The target is HicB, an antitoxin from Pseudomonas, and the sequence used here may represent one domain of it. The site spans a helical face and neighbouring strands and loops, where many acidic side chains lie among small polar and hydrophobic ones.

Target sequence: MYQYPLDLHREPTGVWLSCPDIPEMSASGDTLPEALSEALDGMESALSLYVDQRRKIPQASVVPGHELLMRLPALTVAKIMLWNSLLEEGVSRAELARRLGCTRQVVDRLVDFLHASKIEQVERALAELGRRITLSIERTA

Starting design, an 81-residue minibinder that meets the site with two helices: NKDEEKEFLDAFDVAKKLFKRRIDDALDNDDDEEIDKLLDKSMPRLFRFLSKKYPDIDPEYKEKLIDEFIKYFKNQRRRRR

Here is the predicted structure of the unmutated complex.
Amino acid sequence: MYQYPLDLHREPTGVWLSCPDIPEMSASGDTLPEALSEALDGMESALSLYVDQRRKIPQASVVPGHELLMRLPALTVAKIMLWNSLLEEGVSRAELARRLGCTRQVVDRLVDFLHASKIEQVERALAELGRRITLSIERTA
Amino acid sequence: NKDEEKEFLDAFDVAKKLFKRRIDDALDNDDDEEIDKLLDKSMPRLFRFLSKKYPDIDPEYKEKLIDEFIKYFKNQRRRRR
Repeated sequence: MYQYPLDLHREPTGVWLSCPDIPEMSASGDTLPEALSEALDGMESALSLYVDQRRKIPQASVVPGHELLMRLPALTVAKIMLWNSLLEEGVSRAELARRLGCTRQVVDRLVDFLHASKIEQVERALAELGRRITLSIERTA
Repeated sequence: NKDEEKEFLDAFDVAKKLFKRRIDDALDNDDDEEIDKLLDKSMPRLFRFLSKKYPDIDPEYKEKLIDEFIKYFKNQRRRRR
């Protein structure tokens, strides 16, 4: 799943967040809200490392009762799914580009966590790999 | 050991990319207050926590890497208009 548990570390000089599933992720701040406001950037930067190293991005651990969870934006989740699907199917980015009729650079941007892609482009790429995004909306309270 | 050093360097590289992007955004917006906060507070705080996470790695080595990275951006700031 893609709600990642975060570990909170309190120090006299501030707070620090880490993610047990993604050891390379970190964020910090003077207060917990400040550290949380940096957490998405910290996570997306760490996820970019996984693409650079051609590693599968781990699913979030399910830790019953874990208080601090980070929910990723839908586009970020879609990009994780696209990257992991490429690895699972053994499809290179160049091959996906050929199937889509686009350049390798276009596919690179679809798995670039620091690039703002259109969700429909990610959906088309997933369809070439036999995947479909389904969405549900839940009440937050 | 070698696995711990690799994990530290990977985590350090992630933090460097994060801060480079934030500093570049703040420079593009002429946000001197955000740059001061990043260089003097946010980066030293995160890198010290990161160093603490990997205690078996030589502390002088870690400090050199951190200081060189922060110094690079302080020099880059002086050269922009």

All structures and outcomes below are a model's predictions, plausible but untested by experiment. Each round applies mutations to the best design so far, called the reference, and is judged against it.

Round 1 makes K17I and L18Y in the binder's first helix, and the result is a predicted gain. Position 17 trades a salt bridge with target D52 for packing against target S45. L18 lay against target D41 and G42, whereas the tyrosine keeps D41 and reaches target E38 with a hydrogen bond. The new contacts may outweigh the loss of a further salt bridge, from binder R21 to D41, though neither mutation can be credited alone. Both are carried forward.

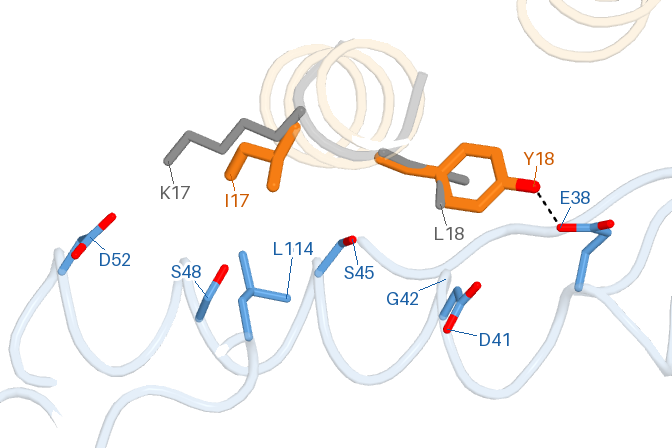
L18Y and K17I near target E38, D41, S45 and D52, with old side chains in gray, new ones in orange and target residues in blue. The close-ups each come from a single predicted structure, whose polar contacts are dashed; a bond that most other predictions lack is treated as absent in the text.

Round 2 combines Y18H with R45H and F49H in the second helix, and the design is far inferior by the score. H18 hydrogen-bonds to target D41 instead of E38. R45 formed salt bridges with target D30 and E34 and a hydrogen bond with S28, while the shorter, largely neutral histidine reaches only target T13. Position 49 keeps target W16 but loses E11 and S28. Any of these changes could contribute, and the reference stands.

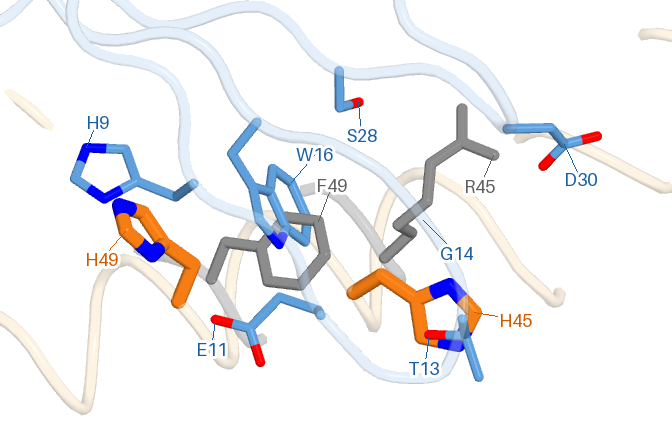
R45H and F49H beside target E11, T13, W16, S28 and D30.

In round 3, R21K and F49E bring a large predicted loss. The lysine rests against target L114 as the arginine did, which points suspicion at position 49. The glutamate gains a hydrogen bond to target W16, but it replaces an aromatic ring with a negative charge close to target E11, where repulsion is likely.

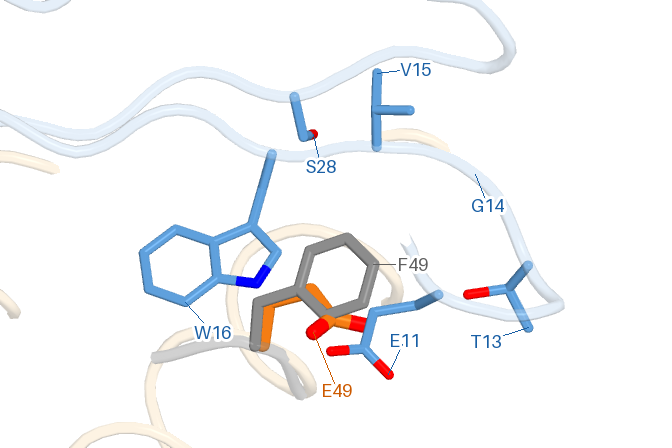
F49E with target E11, W16 and S28.

A11V and Y18F, in round 4, leave predicted binding about the same and are not adopted. Valine touches target E24 just as alanine did. Phenylalanine stays against target D41 but, lacking the hydroxyl, loses the hydrogen bond to E38. That bond may be dispensable, or offset by a new salt bridge from binder R22 to D41.

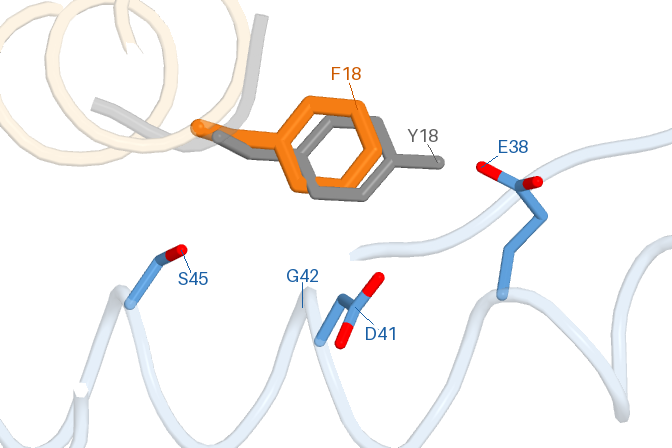
Y18F beside target E38, D41, G42 and S45.

Round 5 introduces D10N and V14A in the first helix, making the design more likely to bind, by the model. Asparagine preserves the contact with target L49 and the hydrogen bond to Q53 while removing a negative charge next to target E24, which plausibly relieves repulsion. The smaller A14 retains target E24 and A46 and gives up S45 and L49, and binder D13 now settles against L49. The pair enters the reference together.

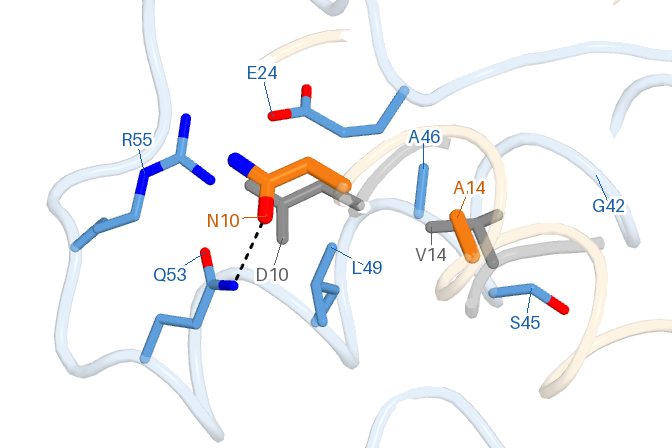
D10N and V14A among target E24, S45, A46, L49 and Q53.

Round 6, with E7L, R22K and K53F, is predicted to boost binding. K22 forms salt bridges with both target E38 and D41, where the arginine reached only E38. F53 stays against target W16 but loses the lysine's hydrogen bond to the backbone of target P23. E7 also touched P23, whereas L7 has no lasting partner. The extra salt bridge and an aromatic neighbour for W16 are possible reasons, neither tested alone. All three mutations are kept.

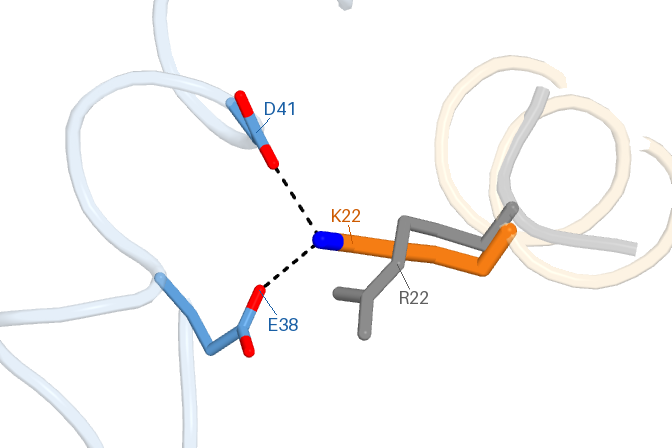
R22K with target E38 and D41.

Round 7 pairs L46Y with F49E, and the design is much less likely to bind, by the model. Y46 adds a hydrogen bond to target S26 and a contact with W16. However, F49 spread across target E11, G14, V15 and W16, and the glutamate abandons G14 and V15 while placing its charge near E11. Binder R45 also loses its links to target S28 and E34, so the disturbance appears to extend along the helix.

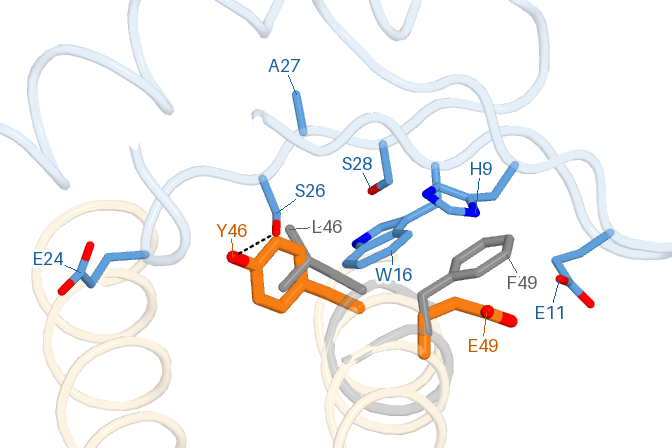
F49E and L46Y near target E11, W16, S26 and S28.

In round 8, R21K, E34L and F53Y are level with the reference by the score, so it is unchanged. K21 loses the salt bridge to target D41 and only grazes L114, binder position 34 makes no stable contact in either form, and Y53 meets target W16 as phenylalanine did. The R21 bridge therefore seems not to be essential.

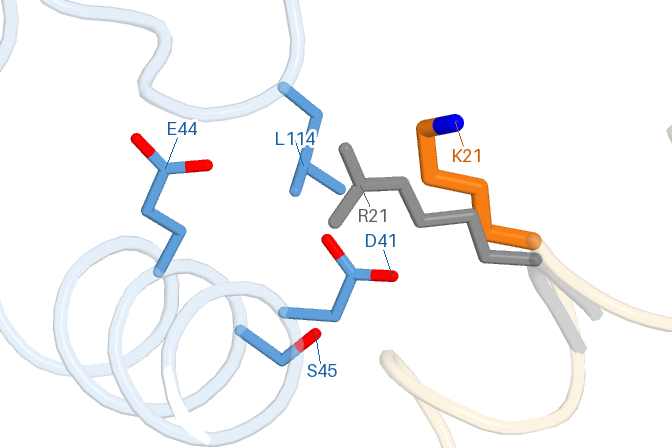
R21K beside target D41, E44, S45 and L114.

F49E and L50Q, in round 9, are predicted to diminish binding sharply. E49 again sits close to target E11, and binder R45 again parts from target S28 and E34. Position 50 only brushes the target as either residue, though a polar side chain there might disturb the binder's own packing.

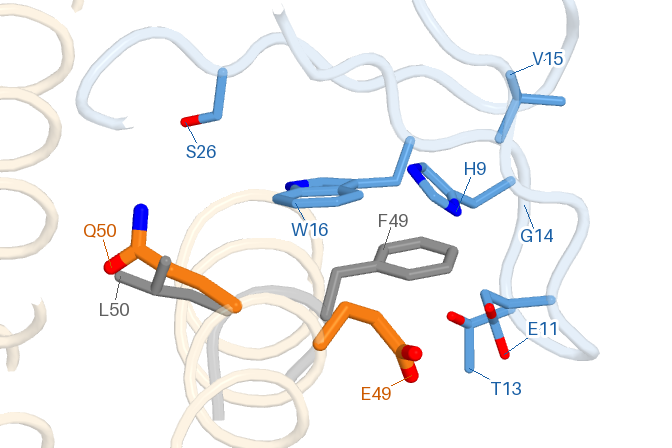
F49E and L50Q with target E11, G14, V15, W16 and S26.

Round 10 joins F49E to F53Y and is inferior by the score. The tyrosine keeps its contact with target W16 and was tolerated in round 8. The likelier cause is thus the glutamate, which covers less of the strand surface than phenylalanine and faces a like charge on target E11.

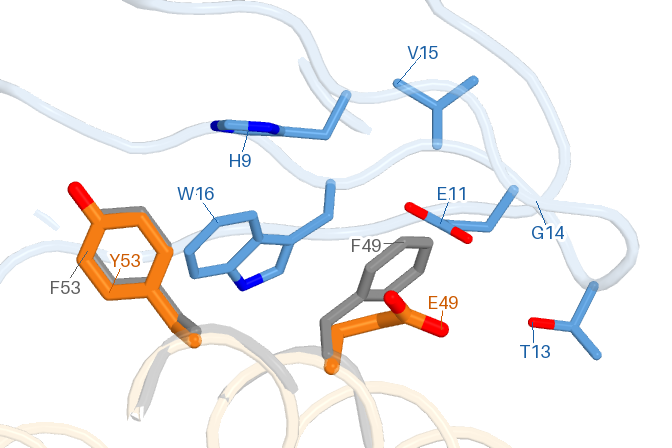
F49E and F53Y near target E11, G14, V15 and W16.

Round 11 tests A11H, R48I and F53V, giving a predicted loss. H11 gains a hydrogen bond to the backbone of target P23, but I48 gives up a marginal contact with target T13, and V53 no longer reaches W16. Elsewhere, binder D13 leaves target L49 and binder R45 loses target E34. Since lysine, phenylalanine and tyrosine at position 53 all reach W16, valine may simply be too short.

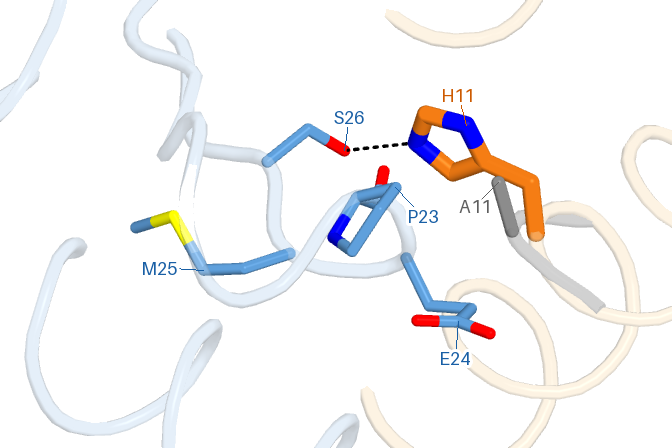
A11H beside target P23, E24, M25 and S26.

With I17A and L46A, round 12 yields a design less likely to bind, by the model. I17 packed against target S45 and L46 against target S26, whereas the alanines hardly reach the surface. Binder D13, R21 and R45 also lose interactions, suggesting that one or both of the larger side chains help to seat the helices.

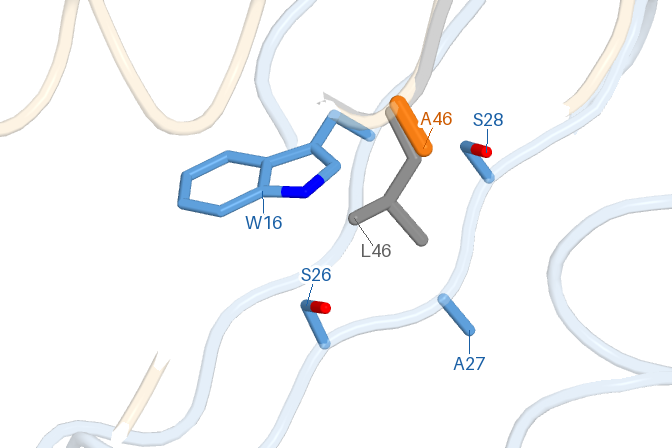
L46A with target W16, S26, A27 and S28.

Round 13 makes K22Q and L50W, and the predicted loss is large. The neutral glutamine offers a hydrogen bond to target D41 in place of salt bridges to E38 and D41, probably a poor exchange on so acidic a helix. W50 finds no steady partner on the target, so the contacts do not reveal what its bulk may cost.

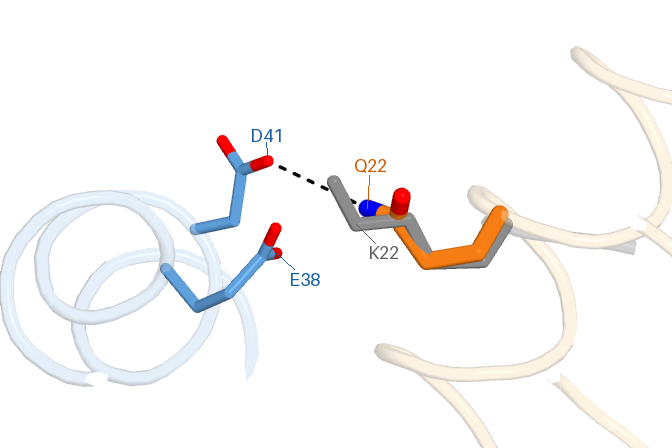
K22Q with target E38 and D41.

In round 14, D30G and R48K make no appreciable difference to the score and are set aside. Binder position 30 lies in a loop with no persistent target contact, and either basic residue at position 48 merely skims target T13. Both positions appear peripheral.

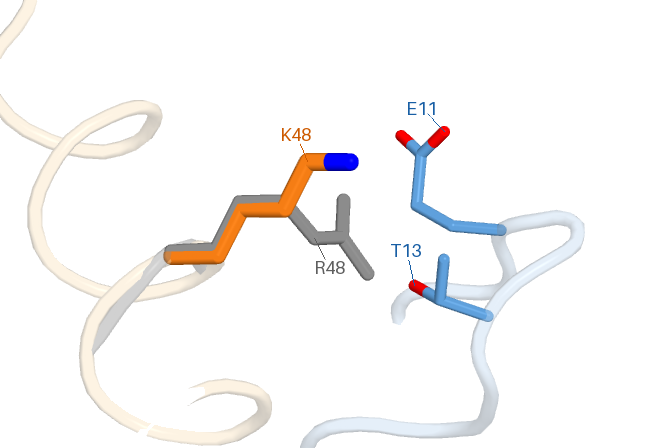
R48K near target E11 and T13.

Round 15 brings together A14H, K22R and K52N, and is far inferior by the score. The model cannot place this binder reliably, so there are no new contacts to interpret. In the reference, A14 fits against target E24 and A46, K22 pairs with target E38 and D41, and K52 with target E11. Arginine at position 22 was accommodated earlier, so crowding by histidine or loss of the E11 salt bridge seems the likelier explanation.

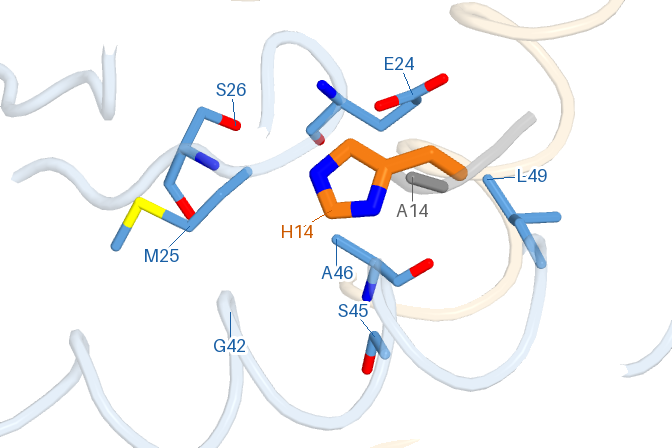
A14H among target E24, S45, A46 and L49.

Round 16 applies L46Y, F49N and F53Y, which together are predicted to diminish binding greatly. Y46 hydrogen-bonds to target S26 and Y53 stays on W16, but N49 retains only W16 of the phenylalanine's partners, and binder R45 loses target S28 and E34. Because asparagine is uncharged, this suggests that losing the ring matters even without repulsion, although L46Y could share the blame.

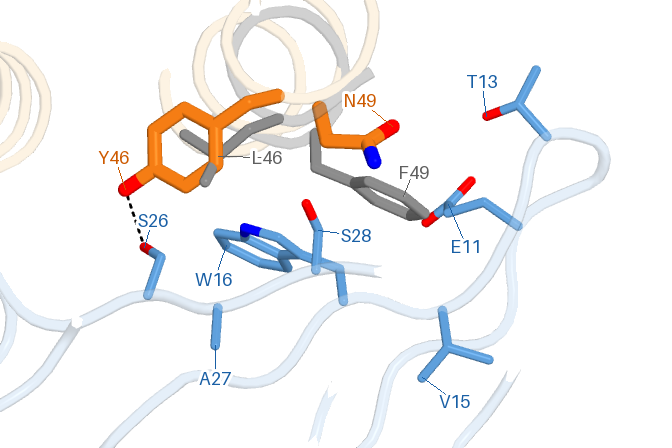
F49N and L46Y beside target E11, V15, W16, S26 and S28.

The best design overall is the reference established in round 6, which carries E7L, D10N, V14A, K17I, L18Y, R22K and K53F. It is far superior to the start by the score, and its interface is predicted with confidence.

Final sequence: NKDEEKLFLNAFDAAKIYFKRKIDDALDNDDDEEIDKLLDKSMPRLFRFLSKFYPDIDPEYKEKLIDEFIKYFKNQRRRRR

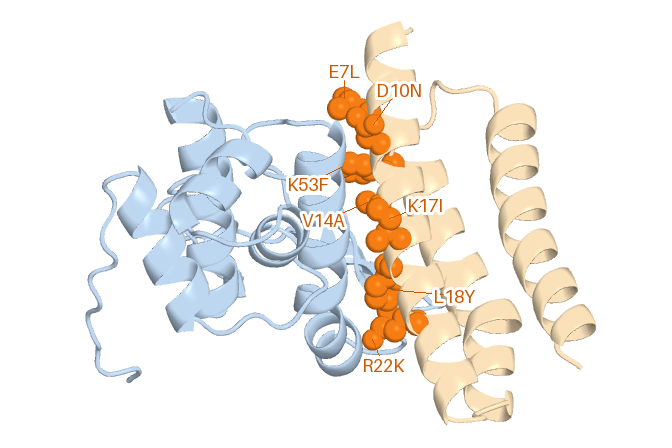
The final complex, with the target in pale blue, the binder in pale orange and side chains that differ from the start as orange spheres.

Against HicB, the predictions favor a binder that meets acidic residues with positive charge and covers the surface between them with well-fitted, uncharged side chains. On the first helix, this means a neutral hydrogen-bonding N10 near target E24 and Q53, a small A14 against target A46, and an aliphatic I17 on target S45. Position 18 suits an aromatic ring, tyrosine or phenylalanine, beside target D41, while K22 bridges target E38 and D41.

On the second helix, the strongest indication is for F49 across target E11, G14, V15 and W16, since every design that replaces it is predicted to bind less well. It is flanked by L46 on target S26 and by phenylalanine or tyrosine at position 53 on W16. Binder K37, K41 and R45 supply positive charge to target D30 and E34, as K52 does to target E11. Although mutations were always assessed in groups, the predictions argue against acidic side chains near target E11 or E24, neutral replacements for K22 or R45, a bulky residue at position 14, and shortened side chains at positions 17, 46 and 53.